Nanobody edits against the copper chaperone PCu(A)C

The target was the copper chaperone PCu(A)C from Uliginosibacterium: MRKLGAALLLGLLANLAQAGEIKVSQPWAKGILESSRTTMAYMELFSEEEAVIVAASSPLANQVEMRDMQITFDGGPMRSVKVDSITLPARKRVQLTPVSEHFVLQGLKQAIKAGDKLPLILSVRMKNGETRELKLEVVTRGM

The starting nanobody, numbered sequentially along the chain, was: EVQLVESGGGVVQPGGSLRLSCVASRIDFFLDVMAWYRQTPGNQRDWLATISFDGLKLYADSVKGRFTVSRDNAKNTVYLQMNSLRPEDTALYYCRDLFFDYWGQGTLVTVSS

Backbone model:
């Protein structure tokens, strides 16, 4: 692979990145107040193929939930609800934000502050049925 | 314990304006995704607007153009600016923390001539 030449490897690296690769951009989490052991994590994801995030975990948290902010039309209730998965459509940017799908880290085992990095592990089922782990370092931002 | 506290309600003439504020009772409780609701007697609470820490803003169609949600992160405060008030805006107004599902006790807005 590395011996194919830089120009061809750039094309091949793009293809290798597209052969089941998932790009994660700007993963970040909220800093927490001393009395809180819960934070949220946000990011942008791009998958070349359809994929599904089926679980998340962190060694620094008791649990990581996937949640969605449900908005009903015409001013109905807006609620944060647990979801079992987050779908990544092929070749579409997916924004995980405070008002959409996001991660909730619960039972943090230590205080976090701006600049701290949180390990976050995503279990992703690929279109071909394989499950992969994405190991992320999520940057903590201030209040 | 944490409570959300609304303020700024009162009596105003039609066409008038009010600005509501929402704070947490403890300074160390961070307001992330906050929403405003209102309730008239005998009805469910109606969603009006949502604001996130990043400044994303959403509005119900019924208040677009008249109401503006905003925040001051240095003061950990969320606001609802209500302009061109009408008698049908008379209600008890609540702020809500959408992640923890906390509600305030509400602040009364009365629009009458």
């Amino acid at each position: 692979m590395r011996k194919l030449g830089a120009a061809l490897l750039l094309g091949l690296l793009a293809n290798l990145a597209q052969a089941g690769e998932i790009k994660v951009s700007q993963p970040w989490a909220k800093g927490i107040l001393e009395s809180s052991r819960t934070t949220m994590a946000y990011m942008e994801l791009f998958s070349e193929e359809e994929a599904v995030i089926v679980a998340a975990s962190s060694p620094l948290a008791n649990q990581v939930e996937m949640r969605d902010m449900q908005i009903t039309f015409d001013g109905g209730p807006m609620r944060s609800v647990k979801v079992d998965s987050i779908t990544l459509p092929a070749r579409k940017r997916v924004q995980l934000t405070p008002v959409s799908e996001h991660f909730v880290l619960q039972g943090l085992k230590q205080a976090i502050k701006a600049g701290d990095k949180l390990p976050l592990i995503l279990s992703v089922r690929m279109k071909n049925g394989e499950t992969r782990e994405l190991k992320l370092e999520v940057v903590t931002r201030g209040m | 314990e944490v409570q959300l506290v609304e303020s700024g309600g009162g009596v105003v003439q039609p066409g008038g304006s009010l600005r509501l504020s929402c704070v947490a009772s403890r300074i160390d409780f961070f307001l992330d995704v906050m929403a405003w609701y209102r309730q008239t007697p005998g009805n469910q609470r109606d969603w009006l607007a949502t604001i996130s820490f990043d400044g994303l803003k959403l509005y119900a169609d019924s208040v677009k153009g008249r109401f503006t949600v905003s925040r001051d992160n240095a003061k950990n405060t969320v606001y609802l600016q209500m302009n061109s008030l009408r008698p049908e805006d008379t209600a008890l107004y609540y702020c809500r923390d959408l992640f923890f599902d906390y509600w305030g006790q509400g602040t009364l807005v009365t629009v009458s001539s």

All structures and effects described here were computed, and none comes from a binding measurement.

Candidate 1. Changing binder aspartate 28 to tryptophan (CDR1) and phenylalanine 53 to glutamate (CDR2) was predicted to be deleterious. Neither this candidate nor the starting nanobody could be placed reliably on the target, so contacts offered no explanation. The starting sequence remained the reference, the design on which further edits were made.

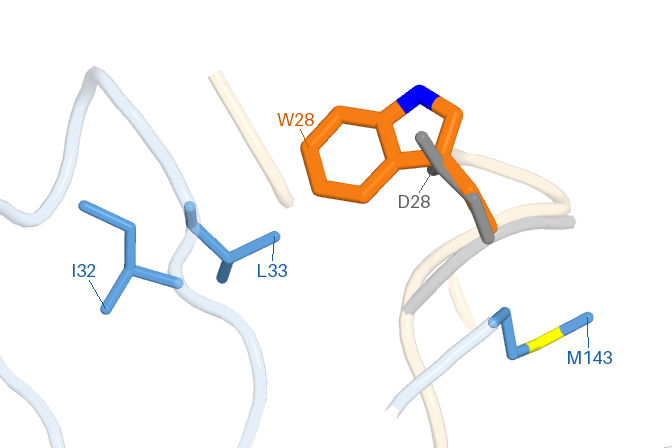
Binder aspartate 28 to tryptophan near target Ile32, Leu33 and Met143, with the old binder overlaid on the new pose (old side chain gray, new orange, target blue). Throughout, dashed lines are the polar contacts of just the one model drawn; the discussion ignores those that don't recur across predictions.

Candidate 2. With binder isoleucine 27 to phenylalanine (CDR1) and leucine 58 to phenylalanine (CDR2), predicted affinity decreased. The added aromatic rings produced no dependable binding mode to interpret, and both edits were dropped.

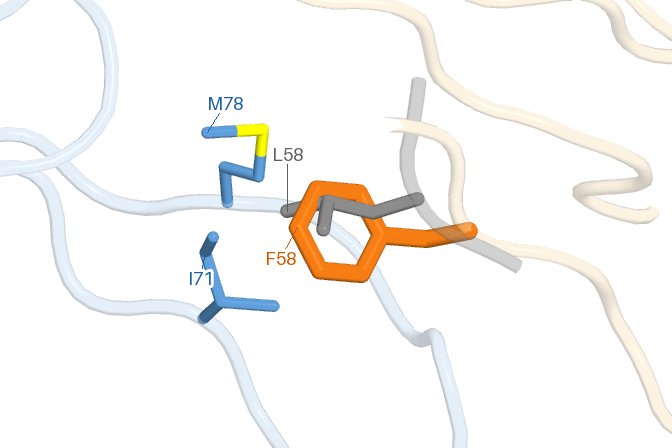
Binder leucine 58 to phenylalanine, with target Ile71 and Met78.

Candidate 3. Binder phenylalanine 53 to lysine and aspartate 101 to glutamate (CDR3) were together predicted to diminish binding. Placement was again uncertain, leaving the decline unexplained and the reference unchanged.

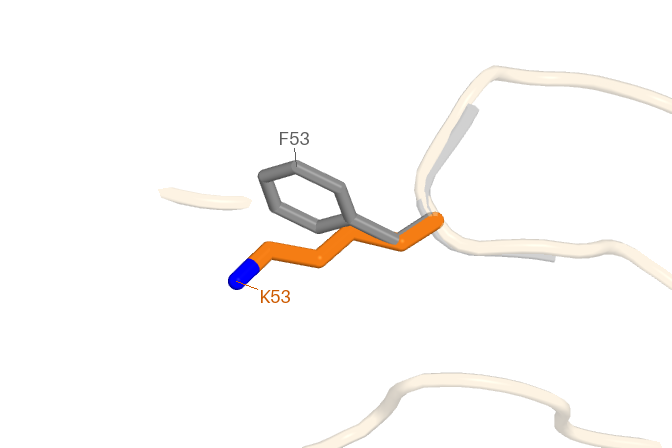
Binder phenylalanine 53 to lysine, with the old binder overlaid on the new pose and no target residue near enough to draw.

Candidate 4. Binder isoleucine 27 to threonine and phenylalanine 99 to glutamate (CDR3) were predicted to boost binding greatly. A defined complex emerged in which binder Glu99 formed a salt bridge and a backbone hydrogen bond with target Arg67, and hydrogen-bonded to target Ser80 and His102. A carboxylate suits this basic, polar patch of strand as phenylalanine cannot. Binder Thr27 made no lasting contact, which suggested that Glu99 mattered more, although neither edit was tested alone. This candidate became the reference.

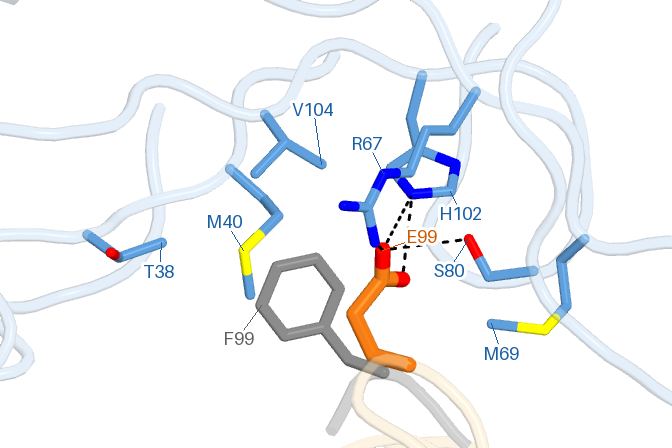
Binder phenylalanine 99 to glutamate, with target residues including Arg67, Ser80 and His102.

Candidate 5. Binder aspartate 28 to histidine with phenylalanine 100 to methionine (CDR3) was predicted to bind more weakly. Binder His28 kept the hydrogen bond to target Ser35 and added contact with target Leu33, but Met100 lost the phenyl ring's packing against target Thr38 and Met40. That loss may have outweighed new contacts from binder Tyr37 and Ser52 to target Met78 and Pro98, respectively. The reference was retained.

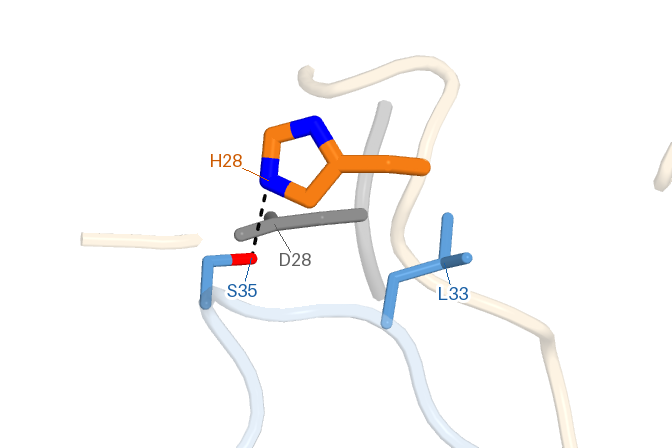
Binder aspartate 28 to histidine, with target Leu33 and Ser35.

Candidate 6. After binder phenylalanine 30 to asparagine (CDR1) and leucine 98 to phenylalanine (CDR3), predicted affinity decreased sharply. Binder Phe30 had rested against target Lys30 and Met143, while binder Leu98 had touched target Met69 and Met78 and paired its backbone with target Ser80. The candidate had no reliable placement, possibly because a ring fitted poorly between the methionines, and was discarded.

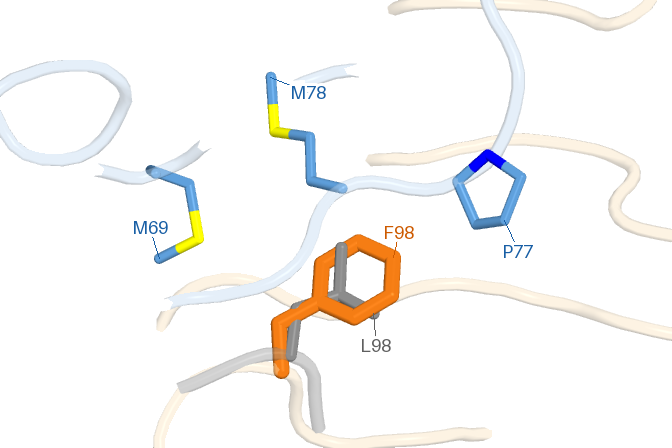
Binder leucine 98 to phenylalanine, with target Met69, Pro77 and Met78.

Candidate 7. Binder threonine 50 to valine (CDR2) and glutamate 99 to valine were predicted to be strongly deleterious. Binder Thr50 had contacted target Met78, and valine is similar in size. At position 99, however, it cannot reproduce glutamate's salt bridge or side-chain hydrogen bonds, the likelier reason that the complex became ill-defined. Neither edit was kept.

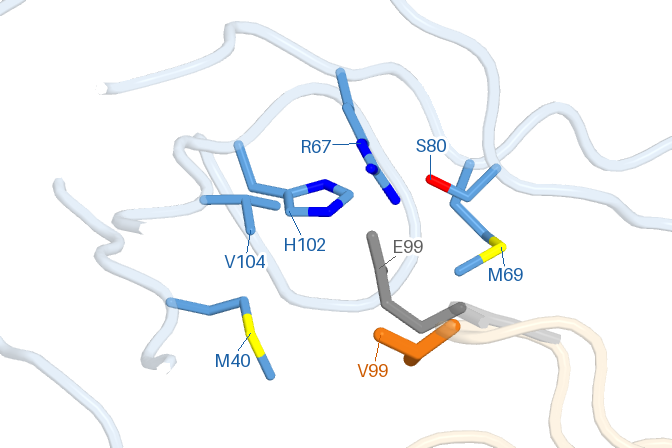
Binder glutamate 99 to valine, overlaid on the reference pose, with target residues including Arg67, Ser80 and His102.

Candidate 8. With binder aspartate 32 to threonine (CDR1) and glutamate 99 to histidine, the nanobody was predicted to bind far more weakly. The edits removed the acids that had formed salt bridges with target Lys30 and Arg67, respectively. Polar but largely uncharged replacements apparently could not hold the nanobody in place, and the reference stood.

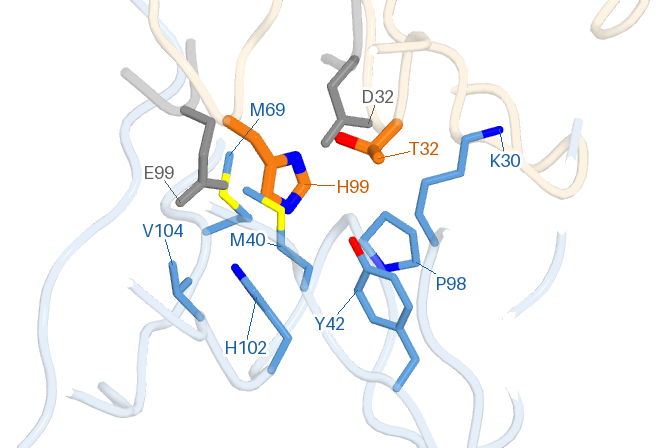
Binder glutamate 99 to histidine and aspartate 32 to threonine, with target residues including Lys30, Tyr42 and His102.

Candidate 9. Binder threonine 50 to isoleucine and glutamate 99 to arginine were predicted to diminish binding severely. No dependable complex remained. A positive charge facing target Arg67 would turn attraction into repulsion, though extra bulk beside target Met78 may also have contributed. Both edits were dropped.

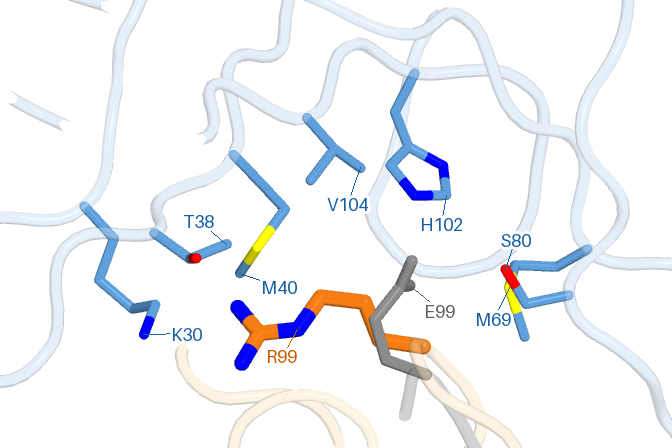
Binder glutamate 99 to arginine, with target residues including Met69, Ser80 and His102.

Candidate 10. For binder threonine 50 to glutamate and phenylalanine 53 to glutamate, predicted affinity decreased steeply. Binder Thr50 had lain against target Met78, and binder Phe53 against target Trp28 and Met143. Charges at these nonpolar contacts probably explained the loss of a defined binding mode. The reference was unchanged.

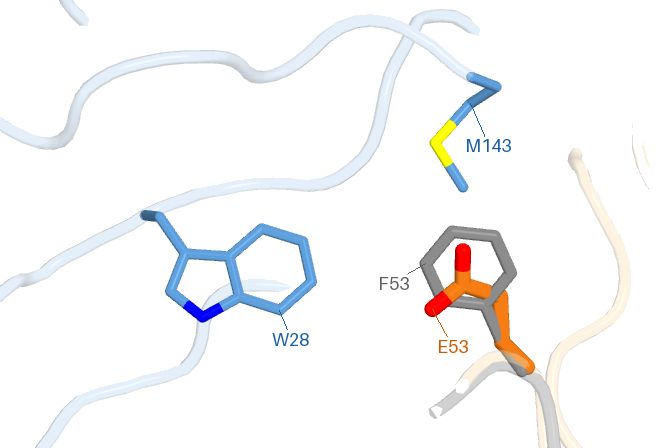
Binder phenylalanine 53 to glutamate, overlaid on the reference pose, with target Trp28 and Met143.

Candidate 11. Binder aspartate 32 to threonine with glutamate 99 to aspartate was predicted to be highly deleterious. Placement became uncertain even though position 99 kept its charge. Aspartate may be too short to reach target Arg67, Ser80 and His102 together, but the loss of the salt bridge to target Lys30, as in candidate 8, could also have been responsible. The pair was discarded.

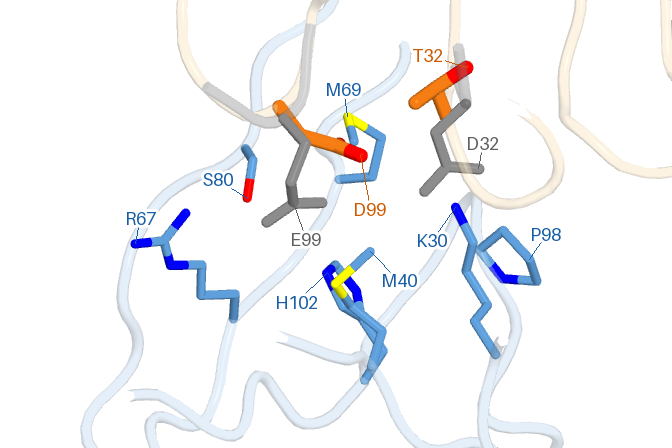
Binder glutamate 99 to aspartate and aspartate 32 to threonine, overlaid on the reference pose, with target residues including Lys30, Arg67 and His102.

Candidate 12. With binder phenylalanine 30 to aspartate and leucine 31 to glycine (both CDR1), predicted affinity increased greatly. Phenylalanine had offered only packing, whereas binder Asp30 made a salt bridge and a backbone hydrogen bond with target Lys30, touched target Ile32 and Leu33, and hydrogen-bonded to target Ser36 and the Leu33 backbone. Binder Gly31 only grazed target Lys30, but replacing a leucine without lasting contacts may have let CDR1 bend into place. Binder Asp32 traded its salt bridge for a hydrogen bond to target Tyr42, and binder Thr50 left target Met78. This candidate became the reference.

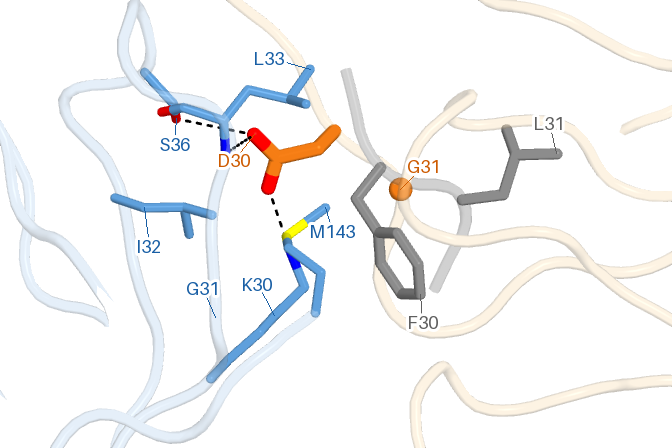
Binder phenylalanine 30 to aspartate and leucine 31 to glycine, with target residues including Lys30, Leu33 and Ser36.

Candidate 13. Binder threonine 27 to histidine and phenylalanine 53 to serine were predicted to diminish binding greatly. In the reference, the binder Thr27 backbone bonded to target Ser35, and binder Phe53 nestled among target Trp28, Lys30, Tyr42 and Pro98. Serine is too small and polar to fill that space, which plausibly explained why no settled complex was found. Neither edit was kept.

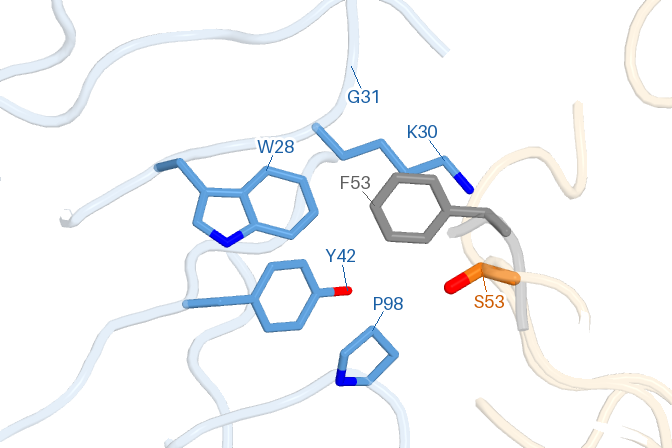
Binder phenylalanine 53 to serine, with target Trp28, Lys30, Gly31, Tyr42 and Pro98.

Candidate 14. Binder phenylalanine 29 to glutamate and valine 33 to alanine (both CDR1) were predicted to be beneficial. Direct contacts did not explain this: binder Glu29 lost a faint contact with target Leu33, and Ala33 only brushed target Met69, Pro98 and Val99, where valine had packed. The gain may have come from CDR1 resettling. Binder Arg26 now met target Leu33, and binder Asp28 lay against target Arg37 and bonded to its backbone, although binder Asp30 lost its salt bridge and its contacts with target Ile32 and the Leu33 backbone. This candidate became the reference.

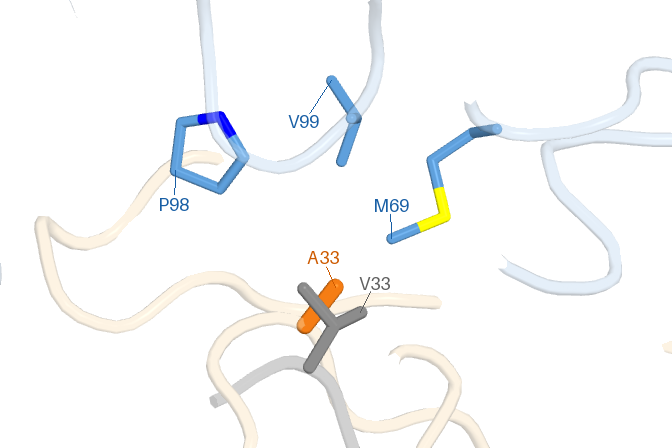
Binder valine 33 to alanine, with target Met69, Pro98 and Val99.

Candidate 15. With binder leucine 98 to lysine and phenylalanine 100 to tyrosine, the nanobody was predicted to bind much more weakly. Binder Leu98 had sat against target Met69 and Pro77, while Phe100 only skimmed target Thr38, Arg67 and Val104. A charge at the leucine's nonpolar site seemed the likelier reason that placement became unreliable. The reference was retained.

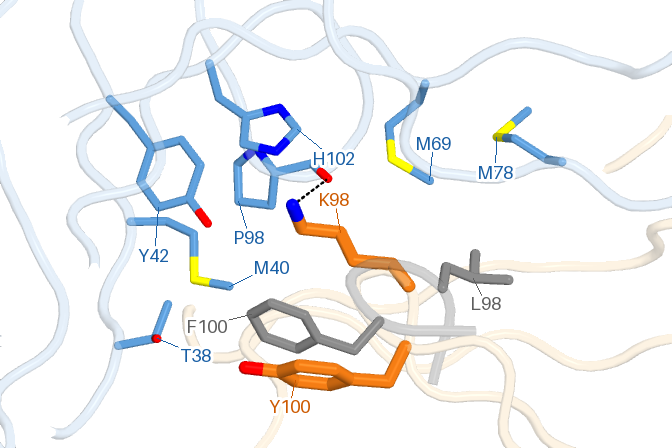
Binder leucine 98 to lysine and phenylalanine 100 to tyrosine, with target residues including Thr38, Met69 and Met78.

Candidate 16. Binder aspartate 32 to valine and leucine 56 to valine (CDR2) were predicted to be strongly deleterious. Binder Val32 touched target Lys30 and Met40 but could not hydrogen-bond to target Tyr42, and the shorter Val56 no longer reached target Val99. The nanobody shifted, and binder Asp28 lost hydrogen bonds to target Arg37 and Thr38. Added packing by binder Phe53 and Phe100 apparently did not compensate, and the edits were dropped.

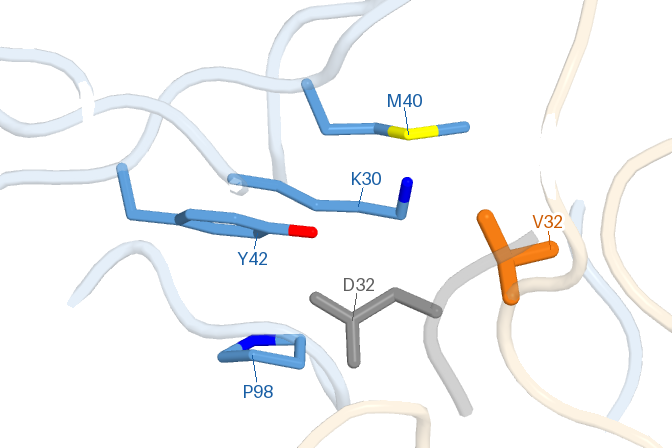
Binder aspartate 32 to valine, with target Lys30, Met40, Tyr42 and Pro98.

Candidate 17. After binder aspartate 28 to asparagine and aspartate 32 to valine, predicted affinity decreased sharply. Binder Asn28 lost the hydrogen bonds to target Arg37 and Thr38 and only grazed target Lys30 and Leu33. Binder Val32 preserved aspartate's packing but not its bond to target Tyr42, and binder Arg26 left target Leu33. Despite scattered new contacts, CDR1 seemed to have lost its polar anchoring. The reference stood.

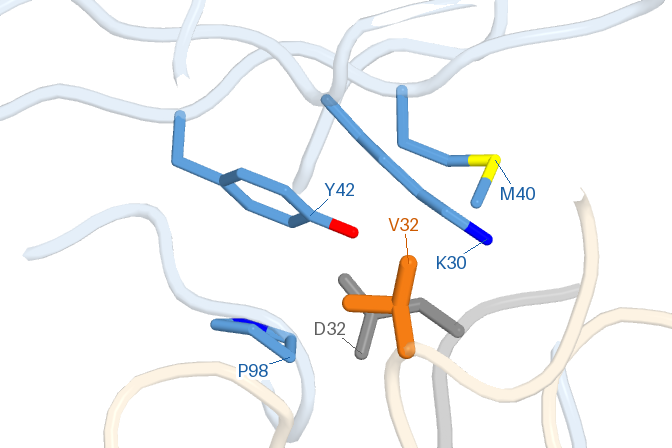
Binder aspartate 32 to valine beside target Lys30, Met40, Tyr42 and Pro98.

The best design was candidate 14, which carried Thr27, Glu29, Asp30, Gly31, Ala33 and Glu99. Its interface was modelled with confidence, and it was predicted to bind far more tightly than the starting nanobody: EVQLVESGGGVVQPGGSLRLSCVASRTDEDGDAMAWYRQTPGNQRDWLATISFDGLKLYADSVKGRFTVSRDNAKNTVYLQMNSLRPEDTALYYCRDLEFDYWGQGTLVTVSS

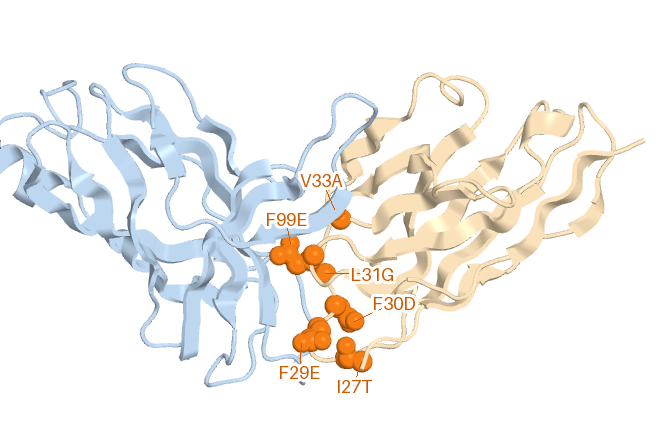
The final complex, with the target pale blue, the binder pale orange and side chains that differ from the start as orange spheres.

The predictions favored acidic anchors combined with nonpolar packing, although paired edits made each residue's role an inference. Binder position 99 called for glutamate facing target Arg67, Ser80 and His102. Aspartates suited binder position 28, bonding to target Arg37 and Thr38, and position 32, bonding to target Tyr42. Binder Asp30 with Gly31 was favored beside the target's Lys30 loop, as was Glu29 with Ala33, perhaps through loop shape.

The favored nonpolar contacts were binder Phe53 against target Trp28 and Met143, binder Leu56 and Leu58 against target Val99, and binder Leu98 against target Met69 and Pro77, with its backbone paired to target Ser80. In the framework, binder Trp47 covered target Gly75 and Gly76. The predictions argued against shortening, neutralizing or reversing the acid at binder position 99, removing the acids at 28 and 32, placing small or charged polar residues at 53, introducing a ring or charge at 98, and replacing Phe100 with methionine or tyrosine.